Engineer: The target is the bacterial enamine deaminase RidA: MSKRQNFNPGPRAERYHNDLHFSTATRVGDLIWVSGQVGIDPATSAPADGIEAQARFAFDGVKQALEAAGSSMDNILELLTYHTDMARDGETFGRVKDEYIKEPYPCWTGIGVTHLARPELLCEVRVVAYAND

The starting minibinder is: MEILKIELIEDFGKRIAKAIFKDKKGKERKAFLLPYKDDDGNPYFINNVVPLEGPNDIDAYTSRKPVSDTENLSEEEMEEIFLELLEEFDKKH

Predicted structure:
């Protein structure tokens, strides 16, 4: 069994690792888990305005984490998404998702939640993926 | 509190305000005045204050100000709101 590897790409992920004590991605053998990614704009350190921008930042974060761990957006097996208002945001979130995730499609669970880590956060994206060859 | 710079900048096609300032303890910080709407569609600003070096949501202070409008304010009106929020931050921290 392969030893676990941790990946924390970039200075924000390194600070989360060092100060909040979690990894952005973990890998054992061919399987990769990515911590929930949220719609924070790195230019302002605050949630982006609106679900479209937030979803793009969240998926960009997933993409960066998977690439750091030796994988890609094409290798996602399971998509878990969390939403503060699914009725309002679901259609727009789905369109952004379709720009990032192509066939073969992962399994997907979307869950409504009362709050995310900051009040202005609208979505969070967590994935499980397999490594590239 | 000493304001070193205030400017309007664009983020995703929207006008926001950015400040660089020195707090009463002499620490250099940057801050952003950002427009949002609550669940009922009511507009408000957030003042998001972080260390000058590198954005870090761990060491960020956030406050909110309900307003009647976030989109049609003059530059002077936005700056006045922003300065008020920065003074409130400096008094508390």

Analyst: Every structure and binding effect discussed here is computed rather than measured.

Engineer: Binder V50, on strand 4, grazes target S45. Assume V50M is introduced. Is binding predicted to drop?

Analyst: Yes, it's predicted to drop, and no reliable pose emerges. So marginal a contact doesn't explain the loss.

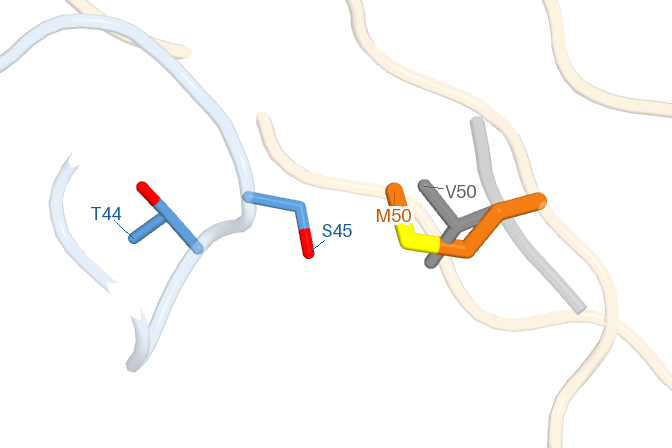
V50M is overlaid on the baseline pose, with the old side chain gray, the new one orange, and target T44 and S45 blue. Only one of the repeated predictions is pictured each time, with dashes for its possible hydrogen bonds; the text counts only contacts that most of the models share.

Engineer: Binder loop residue D57 forms a salt bridge with target R12, hydrogen-bonds to Y16 and rests against Y16 and I40. Say whether D57F raises predicted binding.

Analyst: It doesn't; it lowers it, leaving the pose uncertain. Phenylalanine can make neither polar interaction, which probably accounts for that.

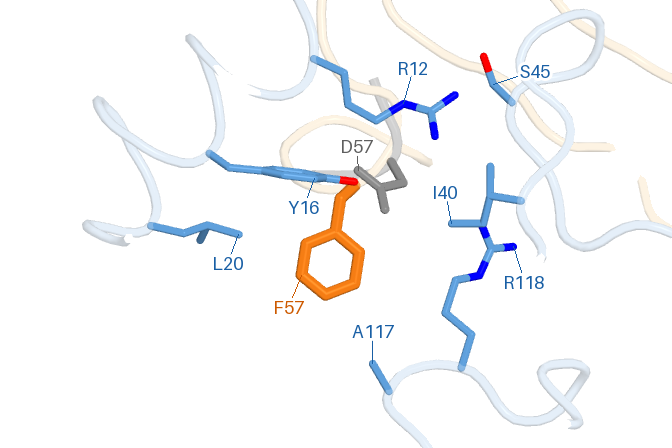
D57F is shown with target residues including R12, Y16 and I40.

Engineer: Binder L34, on strand 3, lies against target T44. Rate L34K for predicted binding.

Analyst: Very harmful, most likely, with no dependable pose. A charged lysine may be a poor substitute for leucine's nonpolar contact with the threonine.

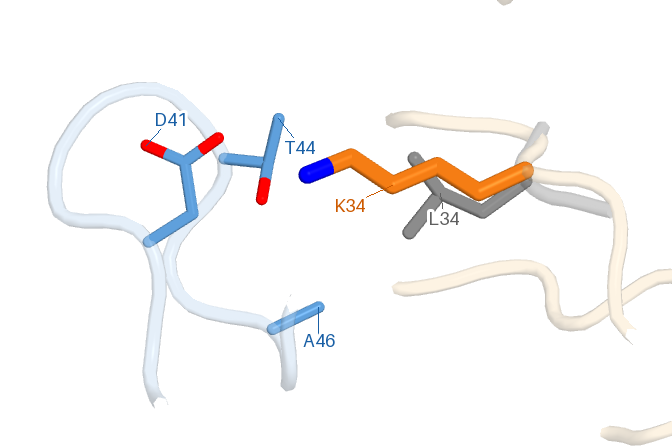
L34K is overlaid on the baseline pose beside target D41, T44 and A46.

Engineer: Binder I16, on strand 2, just reaches target T44. With I16Q, is binding predicted to drop?

Analyst: Yes, and the binder's placement becomes unclear. The contacts say little, though isoleucine may support the strand better than glutamine does.

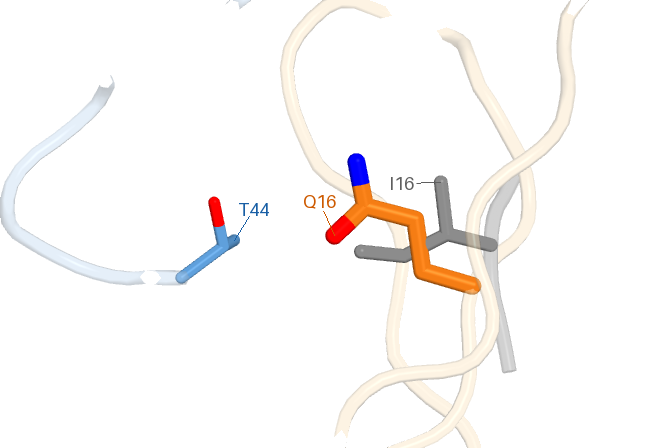
I16Q is shown with target T44.

Engineer: Binder loop residue P55 brushes target R12, P42 and S45. Does P55H raise predicted binding?

Analyst: No, it lowers it, and no trustworthy pose results. Proline's rigidity may help shape this loop.

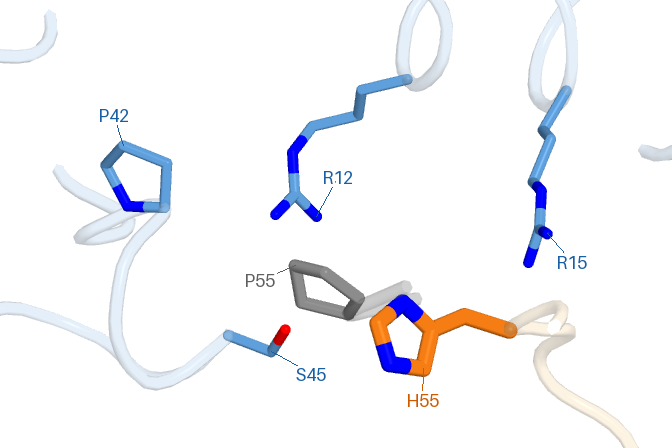
P55H is overlaid on the baseline pose near target R12, R15, P42 and S45.

Engineer: Binder K14, on strand 2, lies against target D49 and forms a salt bridge with it. Rate K14T.

Analyst: Very harmful to predicted binding, with the pose unresolved. Short, neutral threonine cannot replace the charge pair, which is the likely cause.

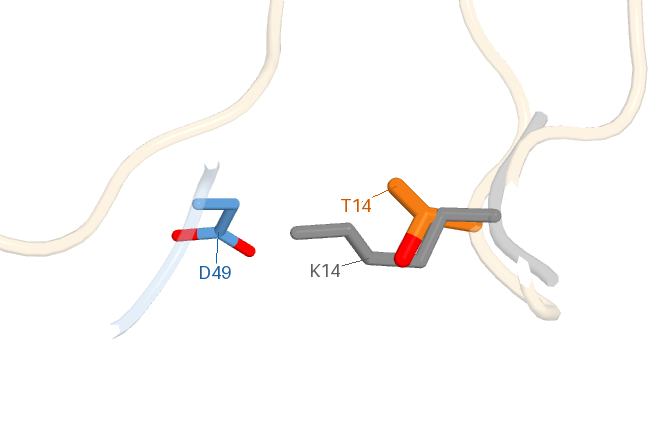
K14T is overlaid on the baseline pose beside target D49.

Engineer: Binder F32, on strand 3, presses against target T44. Assume F32Q is introduced. Is binding predicted to drop?

Analyst: Yes, steeply, and the candidate has no convincing pose. Flexible, polar glutamine probably cannot reproduce the ring's fit.

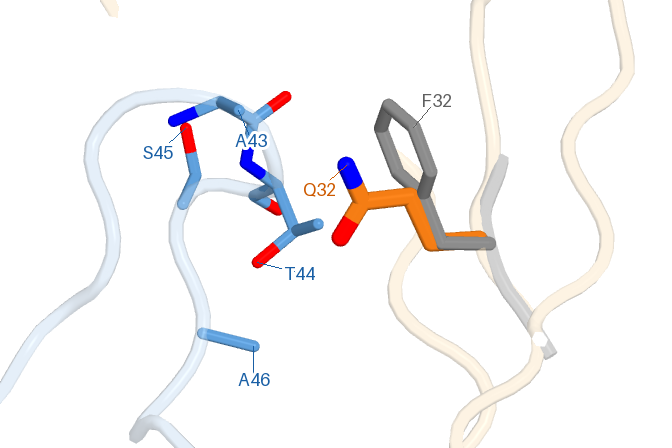
F32Q is overlaid on the baseline pose near target A43, T44, S45 and A46.

Engineer: Binder P35, on strand 3, has only a glancing contact with target D49. Say whether P35R raises predicted binding.

Analyst: It doesn't; it lowers it sharply, with no reliable pose. That faint contact offers no explanation, though proline may set the local backbone shape.

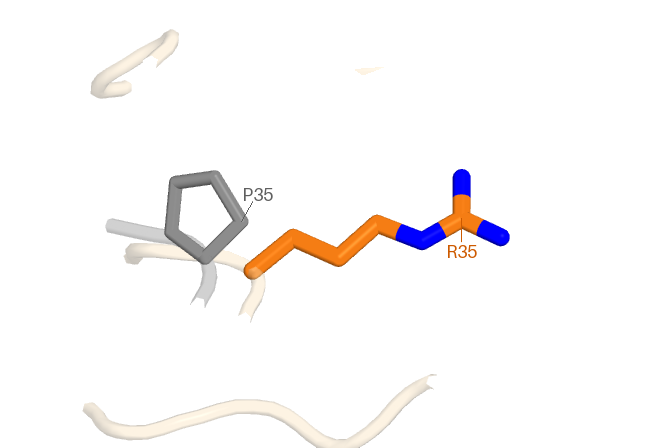
P35R is overlaid on the baseline pose, with no target residue near enough to draw.

Engineer: Binder Y36, on strand 3, hydrogen-bonds to the backbone of target P47 and leans on E120. Rate Y36A.

Analyst: Very harmful to predicted binding, and the pose is uncertain. Alanine presumably lacks both the reach and the side-chain hydrogen-bond donor needed here.

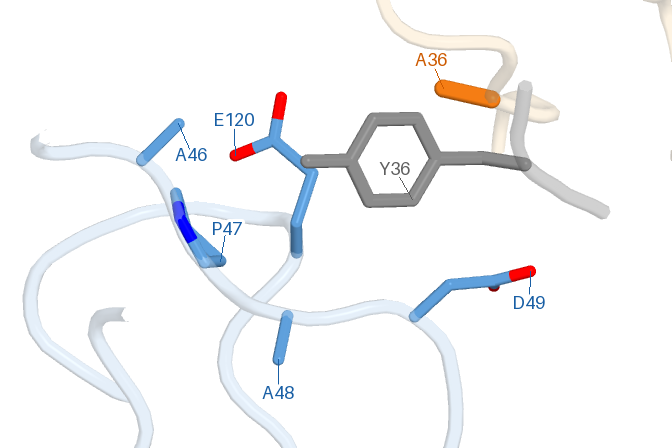
Y36A is shown with target residues including P47, D49 and E120.

Engineer: Binder D11, on strand 1, sits near target D41, another negative charge. With D11N, is binding predicted to drop?

Analyst: No, it's predicted to rise greatly, and this candidate becomes the baseline. N11 lightly touches target D41 and T44, while binder Y44 replaces I46 in packing against target E120. Asparagine probably helps by removing repulsion while keeping a similar size.

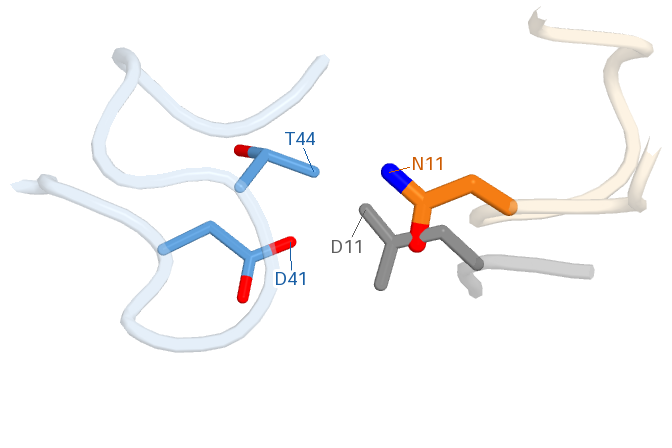
D11N is shown with target D41 and T44.

Engineer: Return to binder Y36, with its bond to the target's P47 backbone and its contact with E120. Does Y36R raise predicted binding?

Analyst: It does, and it joins D11N in the baseline. R36 keeps the backbone bond and rests against target D49. Binder I46 regains target E120, binder K14 and R64 lose packing against target D49 and P119 respectively, and binder D39 now lies near target D85. Arginine plausibly suits this spot as a long donor bringing positive charge to an acidic neighborhood.

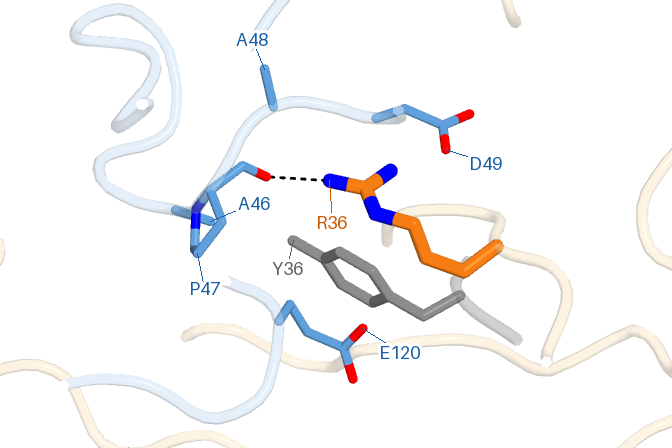
Y36R is shown with target residues including P47, D49 and E120.

Engineer: Binder loop residue D39 forms a salt bridge with target R88 but also neighbors the like-charged D85. Rate D39Q for predicted binding.

Analyst: Beneficial, most likely, so the baseline becomes D11N/Y36R/D39Q. Q39 only skims target R88. Binder R64 recovers its contact with target P119, and binder I58 loses target L20. Relief from repulsion may outweigh the lost salt bridge.

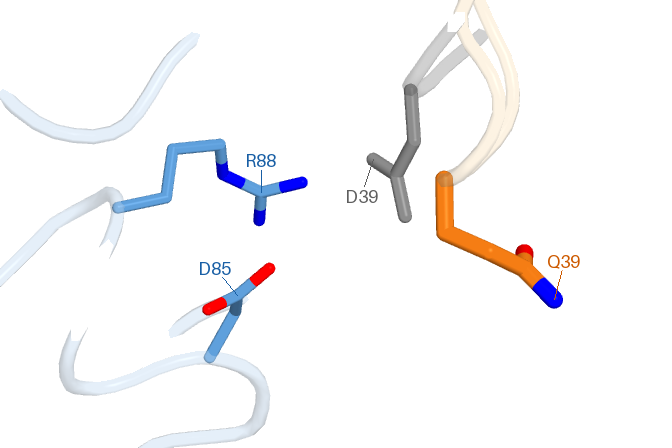
D39Q is shown with target D85 and R88.

Engineer: Binder T62, on strand 5, hydrogen-bonds to target R118. Assume T62D is introduced. Is binding predicted to drop?

Analyst: Yes, by a lot. D62 forms a salt bridge with R118, but binder N48 loses its hydrogen bonds to target R118 and the S45 backbone, and binder N56 switches from target S45 to R15. The new charge pair seems to disrupt a more valuable network.

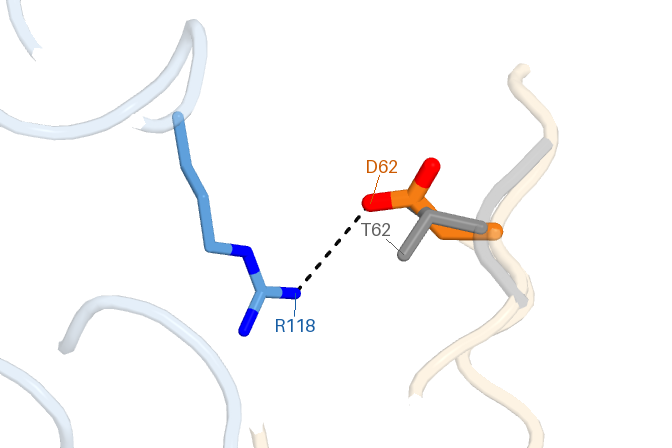
T62D is shown with target R118.

Engineer: Binder R64, on strand 5, rests on target P119 and forms a salt bridge with E120. Say whether R64T raises predicted binding.

Analyst: It doesn't; it lowers it. T64 hardly reaches target E120, and binder Y44 stops packing there. Losing arginine's length and charge is the likely cost.

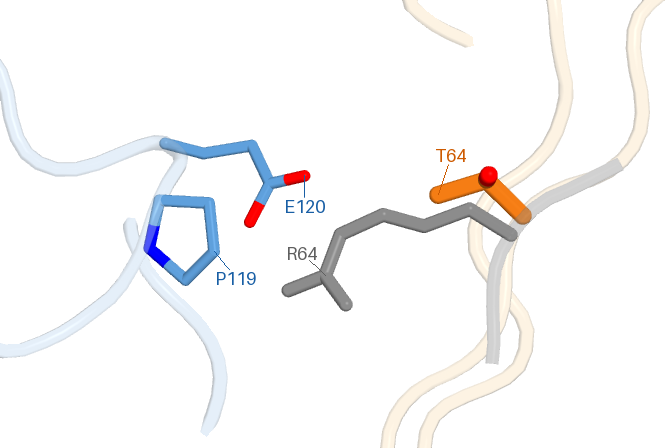
R64T is shown with target P119 and E120.

Engineer: Rate R64Y, replacing that same arginine against target P119 and E120.

Analyst: Harmful to predicted binding. Y64 touches and hydrogen-bonds to target E120, but the salt bridge and P119 contact disappear, as does binder Y44's packing against E120. Both changes at this position suggest that positive charge matters.

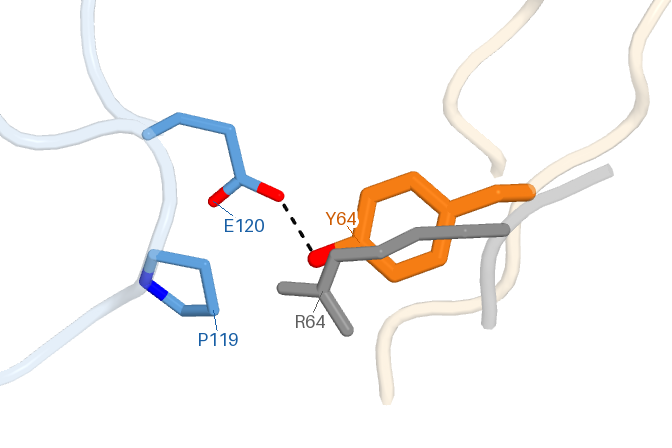
R64Y is shown with target P119 and E120.

Engineer: In the baseline, binder loop residue D59 forms a salt bridge with target R15. With D59W, is binding predicted to drop?

Analyst: Yes, heavily. W59 lies against target D19, while binder I58 loses its contact there and binder R64 loses target P119. The bulky ring apparently sacrifices a charge pair and crowds its neighbor.

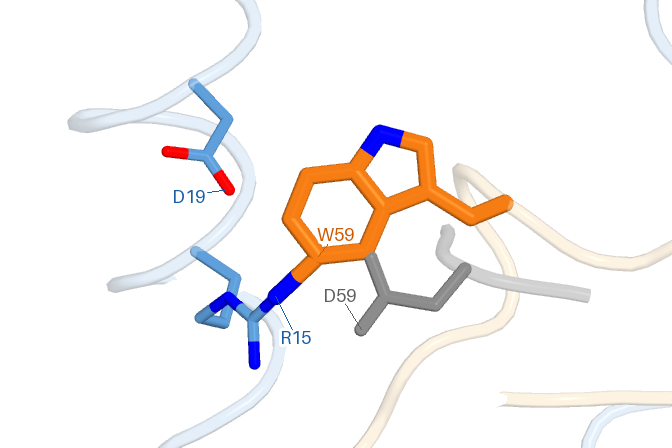
D59W is shown with target R15 and D19.

Engineer: Binder L34 still sits against target T44. Does L34F raise predicted binding?

Analyst: No, it lowers it greatly. F34 touches target T44 and A46, and binder R36 and D57 gain salt bridges to target D49 and R118 respectively. However, binder F12 loses target A53, binder Y44 stops packing against target E120, and binder N48 loses its bond to the target's S45 backbone. The larger ring may shift the whole interface. Together with L34K, this suggests that size and nonpolar character both matter.

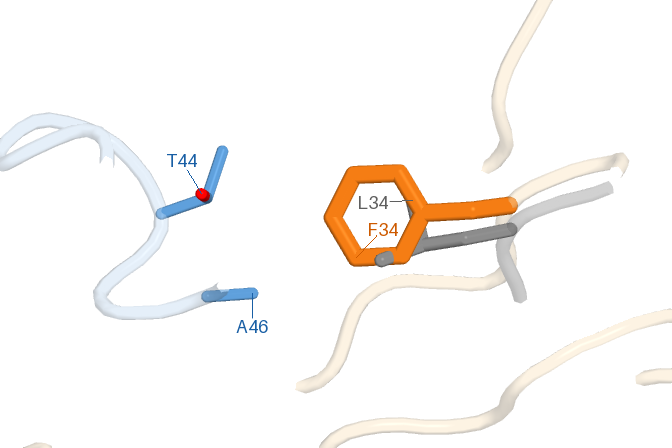
L34F is shown with target T44 and A46.

Engineer: Binder R36 hydrogen-bonds to the target's P47 backbone and contacts D49. Rate R36D for predicted binding.

Analyst: Very harmful, most likely, with no dependable pose. Like alanine, aspartate lacks the long donor that tyrosine and arginine offer, and it may also repel target D49.

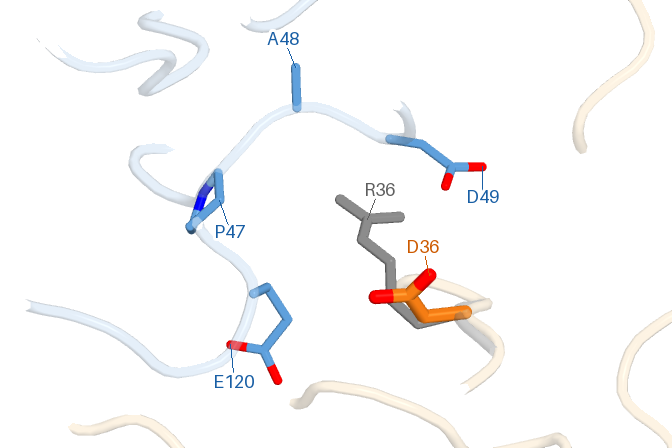
R36D is overlaid on the baseline pose near target P47, A48, D49 and E120.

Engineer: Binder F32 still presses on target T44. Assume F32W is introduced. Is binding predicted to drop?

Analyst: Yes, sharply. W32 touches target A43, T44 and S45 and hydrogen-bonds to the A43 backbone. Binder I58 regains target L20, while binder R64 loses target P119. These contacts don't explain so large a fall, though together with F32Q it hints that phenylalanine's particular shape fits here.

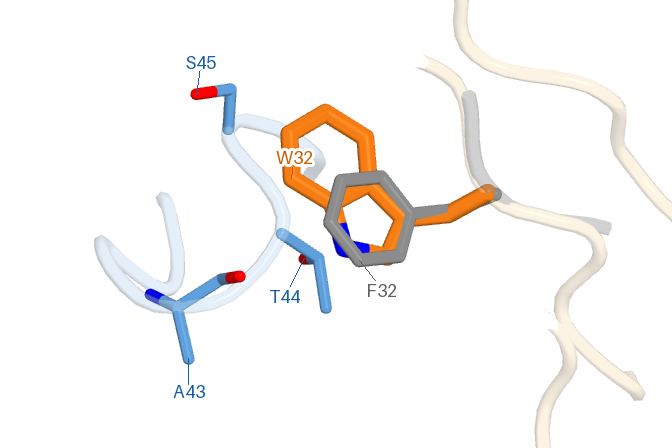
F32W is shown with target A43, T44 and S45.

Engineer: Which candidate ranks best overall?

Analyst: D11N/Y36R/D39Q, which has a confidently modelled interface and is predicted to bind far better than the start. Its sequence is: MEILKIELIENFGKRIAKAIFKDKKGKERKAFLLPRKDQDGNPYFINNVVPLEGPNDIDAYTSRKPVSDTENLSEEEMEEIFLELLEEFDKKH

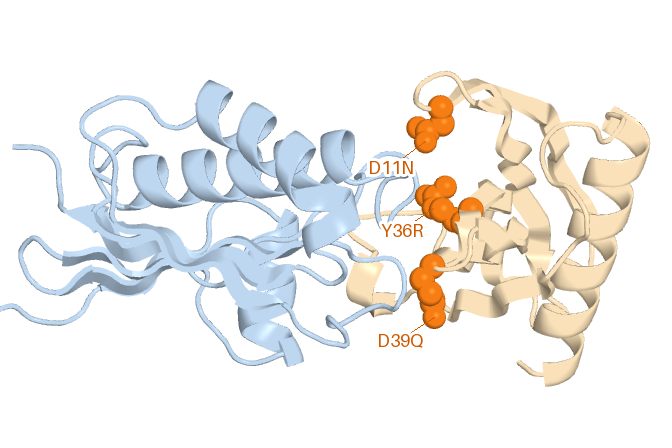
The whole complex shows the target in pale blue and the binder in pale orange, with the D11N/Y36R/D39Q side chains as orange spheres.

Engineer: What does this target want from a binder?

Analyst: The predictions favor a close nonpolar fit around target T44, supplied by binder F32 and L34. Beside target D49 they favor long, positive side chains: binder K14 for the salt bridge, and binder R36, which also bonds to the target's P47 backbone. Target E120 pairs with binder R64, supported by binder Y44 and I46. Neutral amides are preferred at binder positions 11 and 39, where acids face target D41 and D85; in the final model, N11 hydrogen-bonds to D41.

They also favor keeping binder D57 against target Y16, binder D59 against target R15, and the neutral hydrogen bonds from binder N48 and T62 to target R118. Binder F12 and I58 add packing against target helices, though no candidate varies them.

The predictions argue against acids at binder positions 11, 36, 39 and 62, larger or polar side chains at 32 and 34, and aromatic rings at 57 and 59. They also caution against treating binder I16, P35, V50 and P55 as free to change because their starting contacts are light. A new contact is a poor bargain when it unsettles the interactions around it.